# Side-chain recognition of exodeoxyribonuclease III by a nanobody

The target was exodeoxyribonuclease III from Synergistales, a DNA repair nuclease, of which this sequence may be a single domain.

Target sequence: RVGLTRLAGMTVLNTYVPQGKSVDHPDYEVKKRFLERVRGLVLREMEGPFLWVGDLNVAPTDADVTHPENKRDHVCFCRDIQERFARTSEGLTDLLRTFHPDPGEFTFFDYRVKDALARNIGWRIDHALASPSLAPLATDCFVEREPRGWERPSDHTPLVADFALP

Starting nanobody: QVQLVESGGGLVQAGGSLRLSCAASGSTSSIILMGWYRQAPGKERELVAAIRIDLGITYYADSVKGRFTISRDNAKNTVYLQMNSLKPEDTAVYYCAALDGESKEFYWGQGTQVTVSS

The predicted pose of the binder on its target:
Amino acid sequence: RVGLTRLAGMTVLNTYVPQGKSVDHPDYEVKKRFLERVRGLVLREMEGPFLWVGDLNVAPTDADVTHPENKRDHVCFCRDIQERFARTSEGLTDLLRTFHPDPGEFTFFDYRVKDALARNIGWRIDHALASPSLAPLATDCFVEREPRGWERPSDHTPLVADFALP
Amino acid sequence: QVQLVESGGGLVQAGGSLRLSCAASGSTSSIILMGWYRQAPGKERELVAAIRIDLGITYYADSVKGRFTISRDNAKNTVYLQMNSLKPEDTAVYYCAALDGESKEFYWGQGTQVTVSS
């Protein structure tokens, strides 16, 4: 799903990128075409204050998944999808990595993995990507883990980005 | 509170150079960003260049990349904008801005006019 909103003088694009099931599945072709369409929106909007957020179903680097050596053919981590994501997001700043450059910051914890949240076994597939004119105005970006640890858990944790706007 | 004092604007021929200065005074220890916005008549204010002091990030608008350079003198709490190869399109009022990381408030200078004649 795609949502485009003007808020506080910025354009916010909120997307769920199709997961794709597997690299041999027709849904993977849908995922690839989805990212191509999003690139067009990014190019149009990134000349001004622009933020792309959501479940993007891509772990961009080895630091973005636990045990990357076991994920080489995974639809969210394979080289092909990482390269496509890099092209779609070209020119945008990854806010979480700006404020937390080290491994271990994950946004998704699979329920099928025993105690995944407590063991920090997860994926970073939710992102906040800021245009060049917006990125310098970011004051924080972090994963909010407390609600997941204290309430009925979701398999995704909230990703929060804070800005100071002129 | 933070006070920003700008200087260095003026009239210059196309192809020329100017250097803008912005000195910050007052409660400056929490300032995390200093930079320059500009506004031409009938246009929206736009970010031209900025330094994120705490993150080491430097930003330039595409229209000024390669021509403008922002720099900071840590000892004087002063930021500079070196503007080279000026074009008539650069004509605007240039405002210094600072962001306080604790209060999350922006502070602004009074603005300095830059006019580039053809």

The site was largely nonpolar. It combined the target's helical A135, P136 and L137 with neighbouring loop residues, T98 and F99 on another helix, the strand residue T139, and the chain's end, A164, L165 and P166. Nanobody residues are numbered sequentially, not by an antibody scheme.

All structures and effects on binding were computed, and none was measured. Each trial was compared with the reference, the best design up to that point, which was initially the starting nanobody.

## Trial 1. I57P/Y59L

The CDR2 swaps I57P/Y59L ranked far lower than the reference. The binder's I57 had only grazed target T98, while Y59 had lain against P132, S133 and P136. The variant could not be placed reliably. Leucine lacks the flat ring that suits stacking on proline, and a new proline restricts the backbone, so either swap could have been responsible.

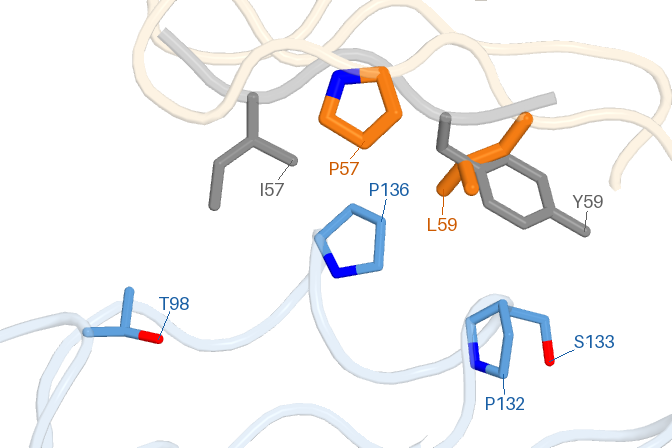
I57P/Y59L beside target T98, P132, S133 and P136, with old side chains gray, new ones orange and target residues blue. Here and below, any dashes link polar atoms that lie close in one sampled model; some don't hold up in repeat predictions, and the text doesn't count them.

## Trial 2. R52H/L99I

R52H/L99I underperformed badly in silico. In CDR2, R52 had rested on target P136 and hydrogen-bonded to the backbone of P136 and A138; in CDR3, L99 had touched A164. No dependable complex emerged. Histidine probably lacked arginine's reach toward those carbonyls, although isoleucine's earlier branching may also have interfered.

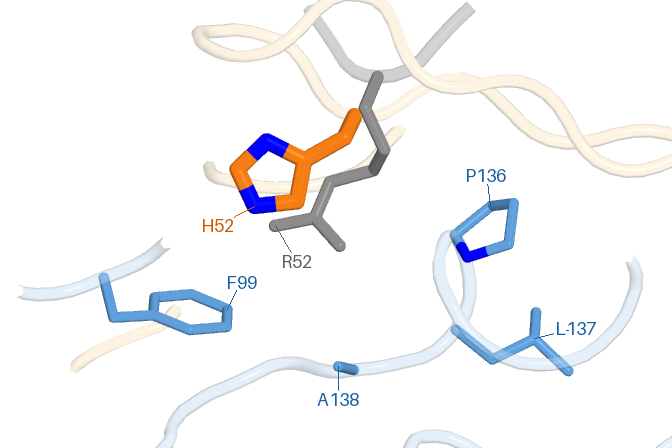
R52H near target F99, P136, L137 and A138.

## Trial 3. I32N/Y59D

Predicted affinity fell sharply with I32N/Y59D. The binder's I32, in CDR1, had been marginal to target T139, whereas Y59 had covered P132, S133 and P136. The variant's position was uncertain. A short, charged aspartate seemed a poor substitute for a ring against prolines, but its effect was not isolated.

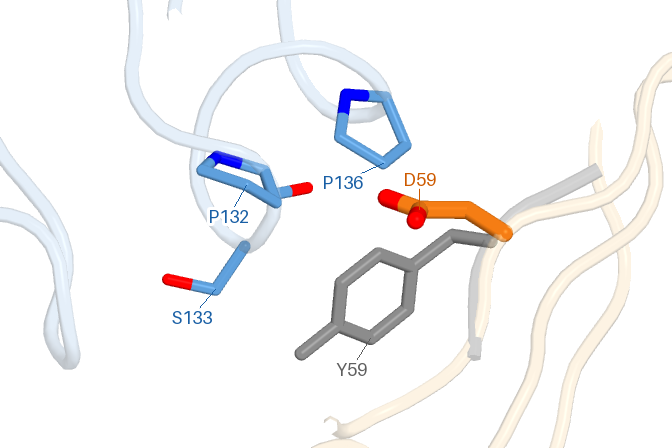
Y59D laid onto the earlier pose, beside target P132, S133 and P136.

## Trial 4. L55F/K104M

L55F/K104M ranked about level with the reference, which was retained. In CDR2, F55 met target T98 and F99 as leucine had; in CDR3, M104 met T139 as lysine had. Nearby, binder L47 gained contact with S133, A50 with P136, and Y59 traded S133 for A135. Methionine's adequacy suggested that lysine's carbon chain mattered more here than its charge.

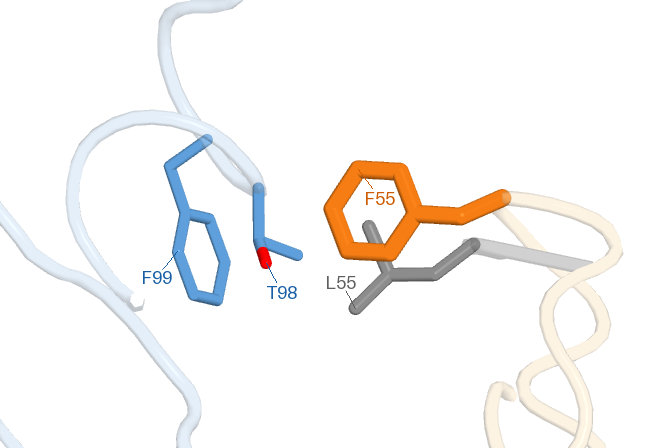
L55F beside target T98 and F99.

## Trial 5. L55V/F106W

L55V/F106W was far inferior by the score. The binder's L55 had contacted target T98 and F99, and F106, in CDR3, had nestled against L137, A164, L165 and P166. With no trustworthy model of the new complex, the effects of shortening one side chain and enlarging the other could not be separated.

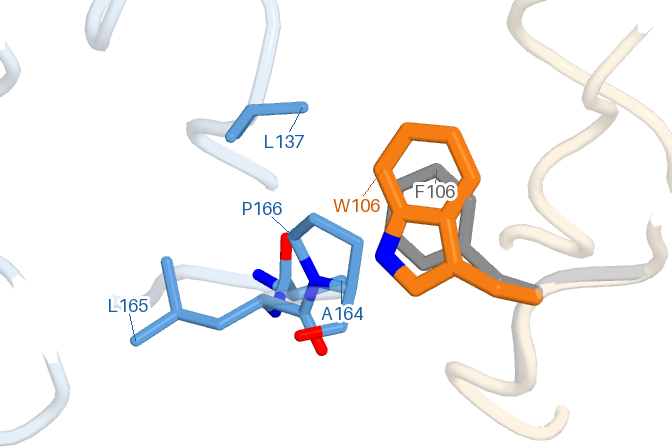
F106W laid onto the earlier pose, among target L137, A164, L165 and P166.

## Trial 6. R52K/Y59E

With R52K/Y59E, predicted affinity decreased steeply, and no binding geometry could be assigned. Lysine preserved the charge of binder R52 but not the planar guanidinium group suited to bridging the backbone of target P136 and A138. Glutamate put a charge where Y59 had covered prolines. Either loss could account for the result.

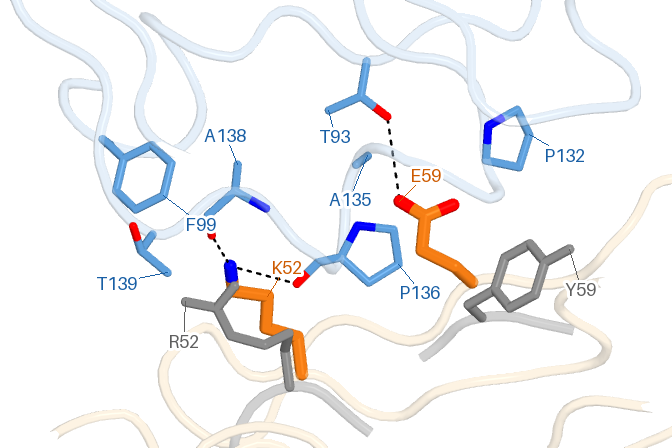
R52K/Y59E near target P132, A135, P136, A138 and T139.

## Trial 7. R52F/K104L

R52F/K104L ranked well below the reference and yielded no credible placement. Phenylalanine could not donate the hydrogen bonds that binder R52 had made to target P136 and A138. That seemed the likelier cause, since position 104, beside T139, had accepted a nonpolar residue in trial 4, though leucine's shape remained untested alone.

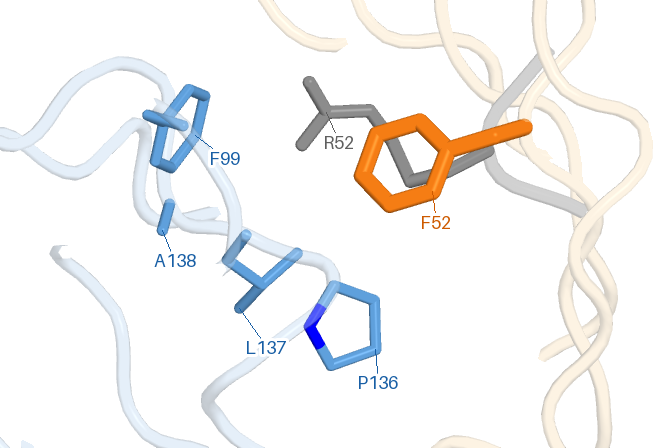
R52F laid onto the earlier pose, near target F99, P136, L137 and A138.

## Trial 8. Y59L/F106V

Y59L/F106V underperformed by a wide margin in silico. It removed the binder's aromatic rings from both the target's P132–P136 stretch and its patch of L137, A164, L165 and P166. How the variant would sit was unresolved. Both replacements were hydrophobic, suggesting that size and shape mattered at one or both positions.

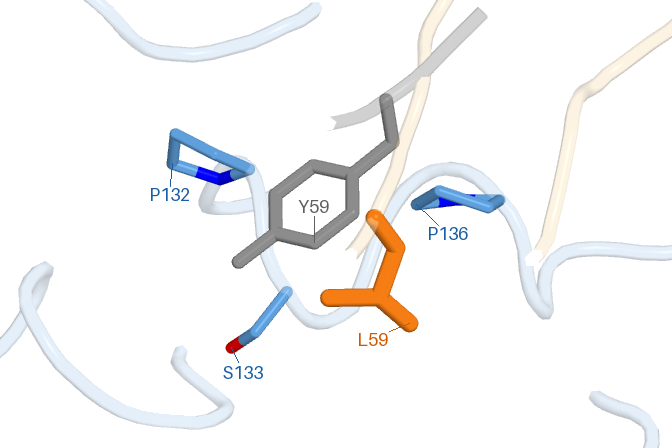
Y59L beside target P132, S133 and P136.

## Trial 9. I57K/S103T

I57K/S103T ranked far higher and became the reference. Like the isoleucine before it, binder K57 only brushed target T98, and CDR3 position 103 made no lasting contact as serine or threonine. Elsewhere, L47 gained S133, K104 gained A164, and Y59 exchanged P132 and S133 for A135, while framework Y37 lost P166.

These contacts did not explain the improvement, especially as trial 4 had produced some of the same shifts. Lysine may have suited an exposed position better than isoleucine, but neither swap could be credited alone.

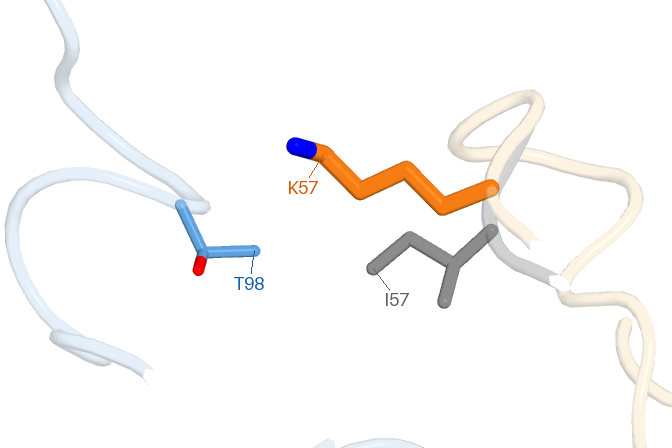
I57K beside target T98.

## Trial 10. R52N/F106L

R52N/F106L was greatly inferior by the score to the new reference, with no reliable complex. Asparagine can donate hydrogen bonds but was probably too short to replace binder R52 at the backbone of target P136 and A138. Leucine also offered less surface than F106 to L137 and the chain's end.

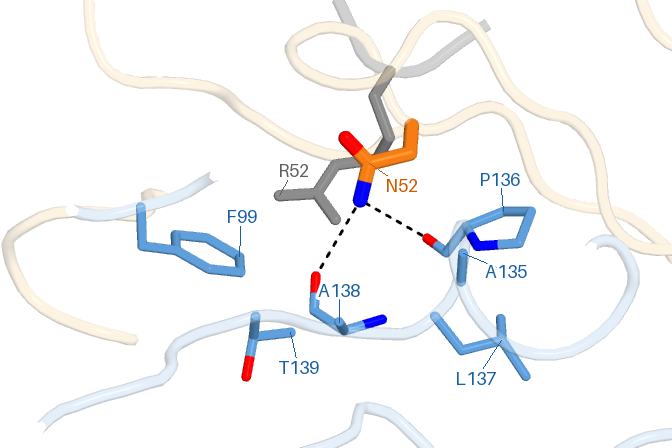
R52N near target A135, P136, L137 and A138.

## Trial 11. L33P/R52S

A large drop in predicted affinity followed L33P/R52S. Both binder residues, L33 in CDR1 and R52, had pressed against target P136, and the variant found no convincing position. Serine presumably fell short of arginine's backbone partners, while proline may have distorted the neighbouring support.

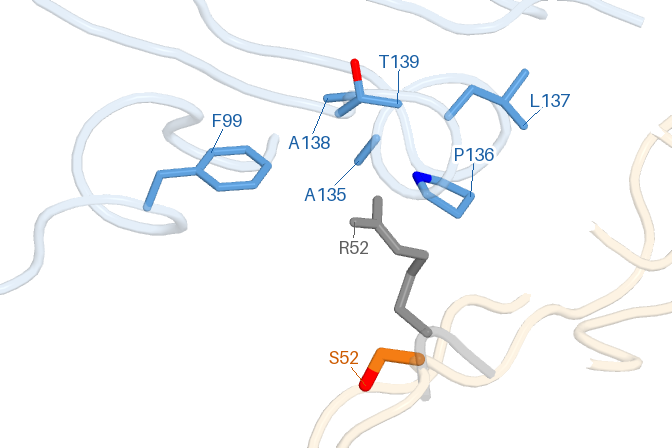
R52S laid onto the earlier pose, near target A135, P136, L137 and A138.

## Trial 12. A50K/L99Y

A50K/L99Y ranked much lower. The binder's small A50, in CDR2, had lightly touched target P136, and L99 had leaned on A164. Both swaps added bulk, and lysine added charge beside a nonpolar surface. Crowding was plausible, but the modelled complex was too uncertain to show it.

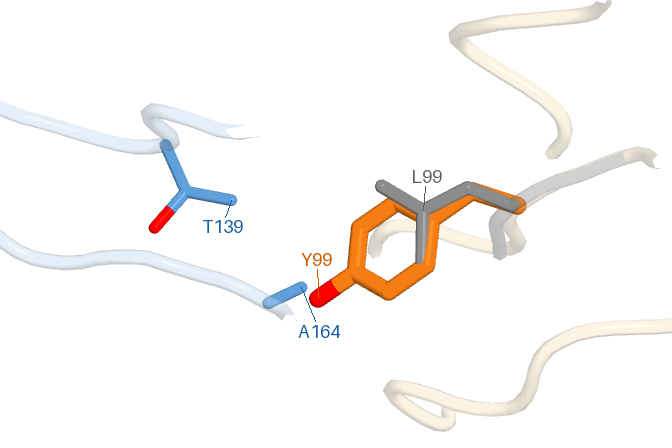
L99Y laid onto the earlier pose, near target T139 and A164.

## Trial 13. L55I/F106P

In silico, L55I/F106P underperformed heavily and could not be positioned with confidence. In this reference, binder L55 contacted target F99, and F106 still covered L137, A164, L165 and P166. Proline probably left that patch unfilled and constrained CDR3, while isoleucine changed the shape presented to F99.

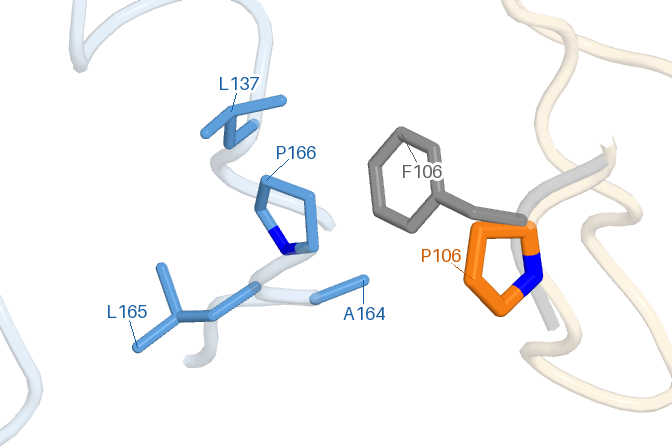
F106P laid onto the earlier pose, among target L137, A164, L165 and P166.

## Trial 14. L55I/F106E

Predicted affinity decreased greatly with L55I/F106E, which gave no dependable structure of the complex. Replacing binder F106 with glutamate would bring a charge against target L137 and L165, probably at a cost in lost hydration. Because L55I was shared with the previous trial, it could also have contributed to both results.

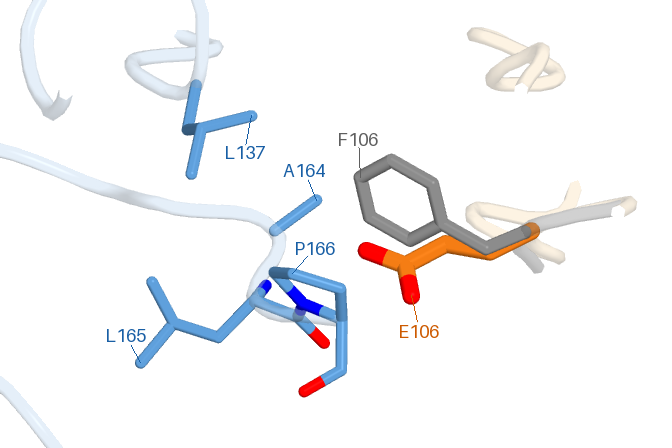
F106E laid onto the earlier pose, among target L137, A164, L165 and P166.

## Trial 15. L55V/L99Q

L55V/L99Q fell far below the reference in rank, its placement unresolved. Valine shortened the binder's reach toward target F99, and glutamine made the contact with A164 polar. Every variant with valine or isoleucine at 55 had now fared poorly, hinting that branching near the backbone was unwelcome, though each carried a second swap.

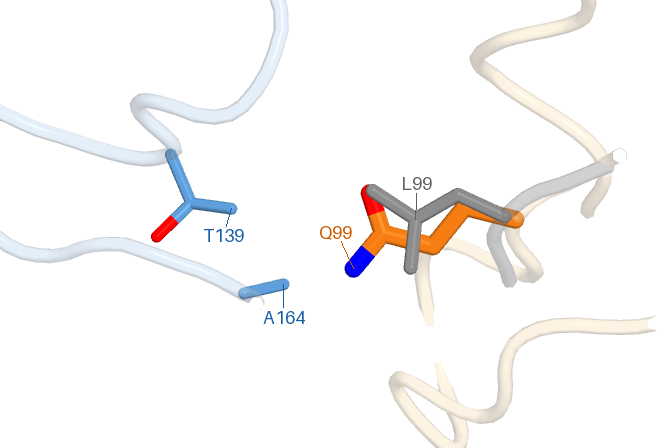
L99Q laid onto the earlier pose, near target T139 and A164.

## Trial 16. T28I/F106W

T28I/F106W outperformed the reference in silico and replaced it. Binder position 28, in CDR1, had no steady contact before or after. W106 kept phenylalanine's contacts with target L137, A164, L165 and P166 and added a hydrogen bond to the A164 backbone, which its indole NH can donate. Binder Y37 also regained P166.

Tryptophan was thus the likelier contributor, although T28I could not be excluded. The same swap had accompanied a large loss in trial 5, so that result may have reflected L55V or the absence of I57K/S103T.

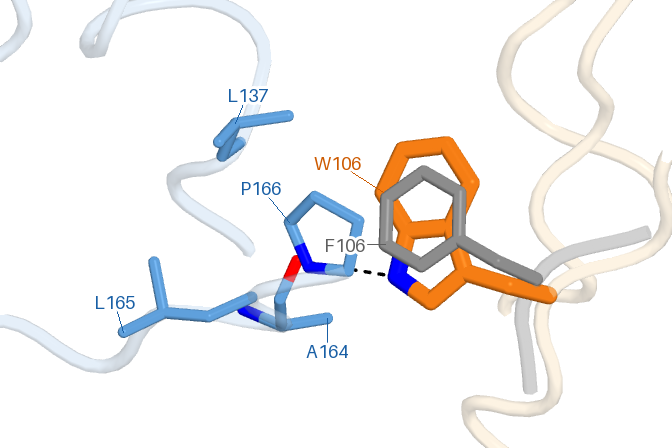
F106W among target L137, A164, L165 and P166.

## The resulting design

The best design overall carried T28I/I57K/S103T/F106W. It ranked far higher than the starting nanobody, and its predicted interface was well defined.

Final sequence: QVQLVESGGGLVQAGGSLRLSCAASGSISSIILMGWYRQAPGKERELVAAIRIDLGKTYYADSVKGRFTISRDNAKNTVYLQMNSLKPEDTAVYYCAALDGETKEWYWGQGTQVTVSS

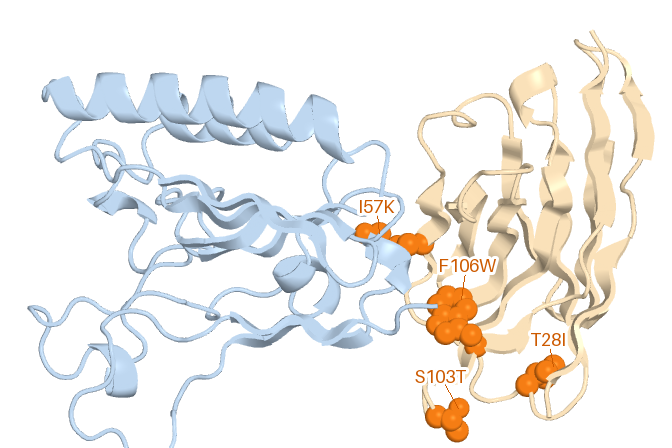
The final complex, with the target pale blue, the binder pale orange and side chains that differ from the start as orange spheres.

## What the target wants from a binder

The predictions favored a binder that enclosed two neighbouring nonpolar patches and hydrogen-bonded to their backbone. Around target P136, this meant arginine at 52, reaching the backbone of P136 and A138, with tyrosine at 59 and leucine at 33 alongside and framework L47 against S133. At target L137 and A164–P166, it meant a large aromatic at 106, preferably tryptophan, supported by L99 and framework Y37 and W108.

The edges appeared more permissive. Lysine or methionine served at 104, beside target T139, and leucine or phenylalanine at 55, although that position was not among the final design's steady contacts. K57, T103 and I28 were worth retaining, without an evident contact to explain their value.

The predictions disfavored variants that replaced R52, removed the ring at 59 or 106, put valine or isoleucine at 55, altered L99 or A50, or introduced proline at the interface. Since all swaps came in pairs, these cautions were strongest where several different replacements agreed, as at 52, 59 and 106.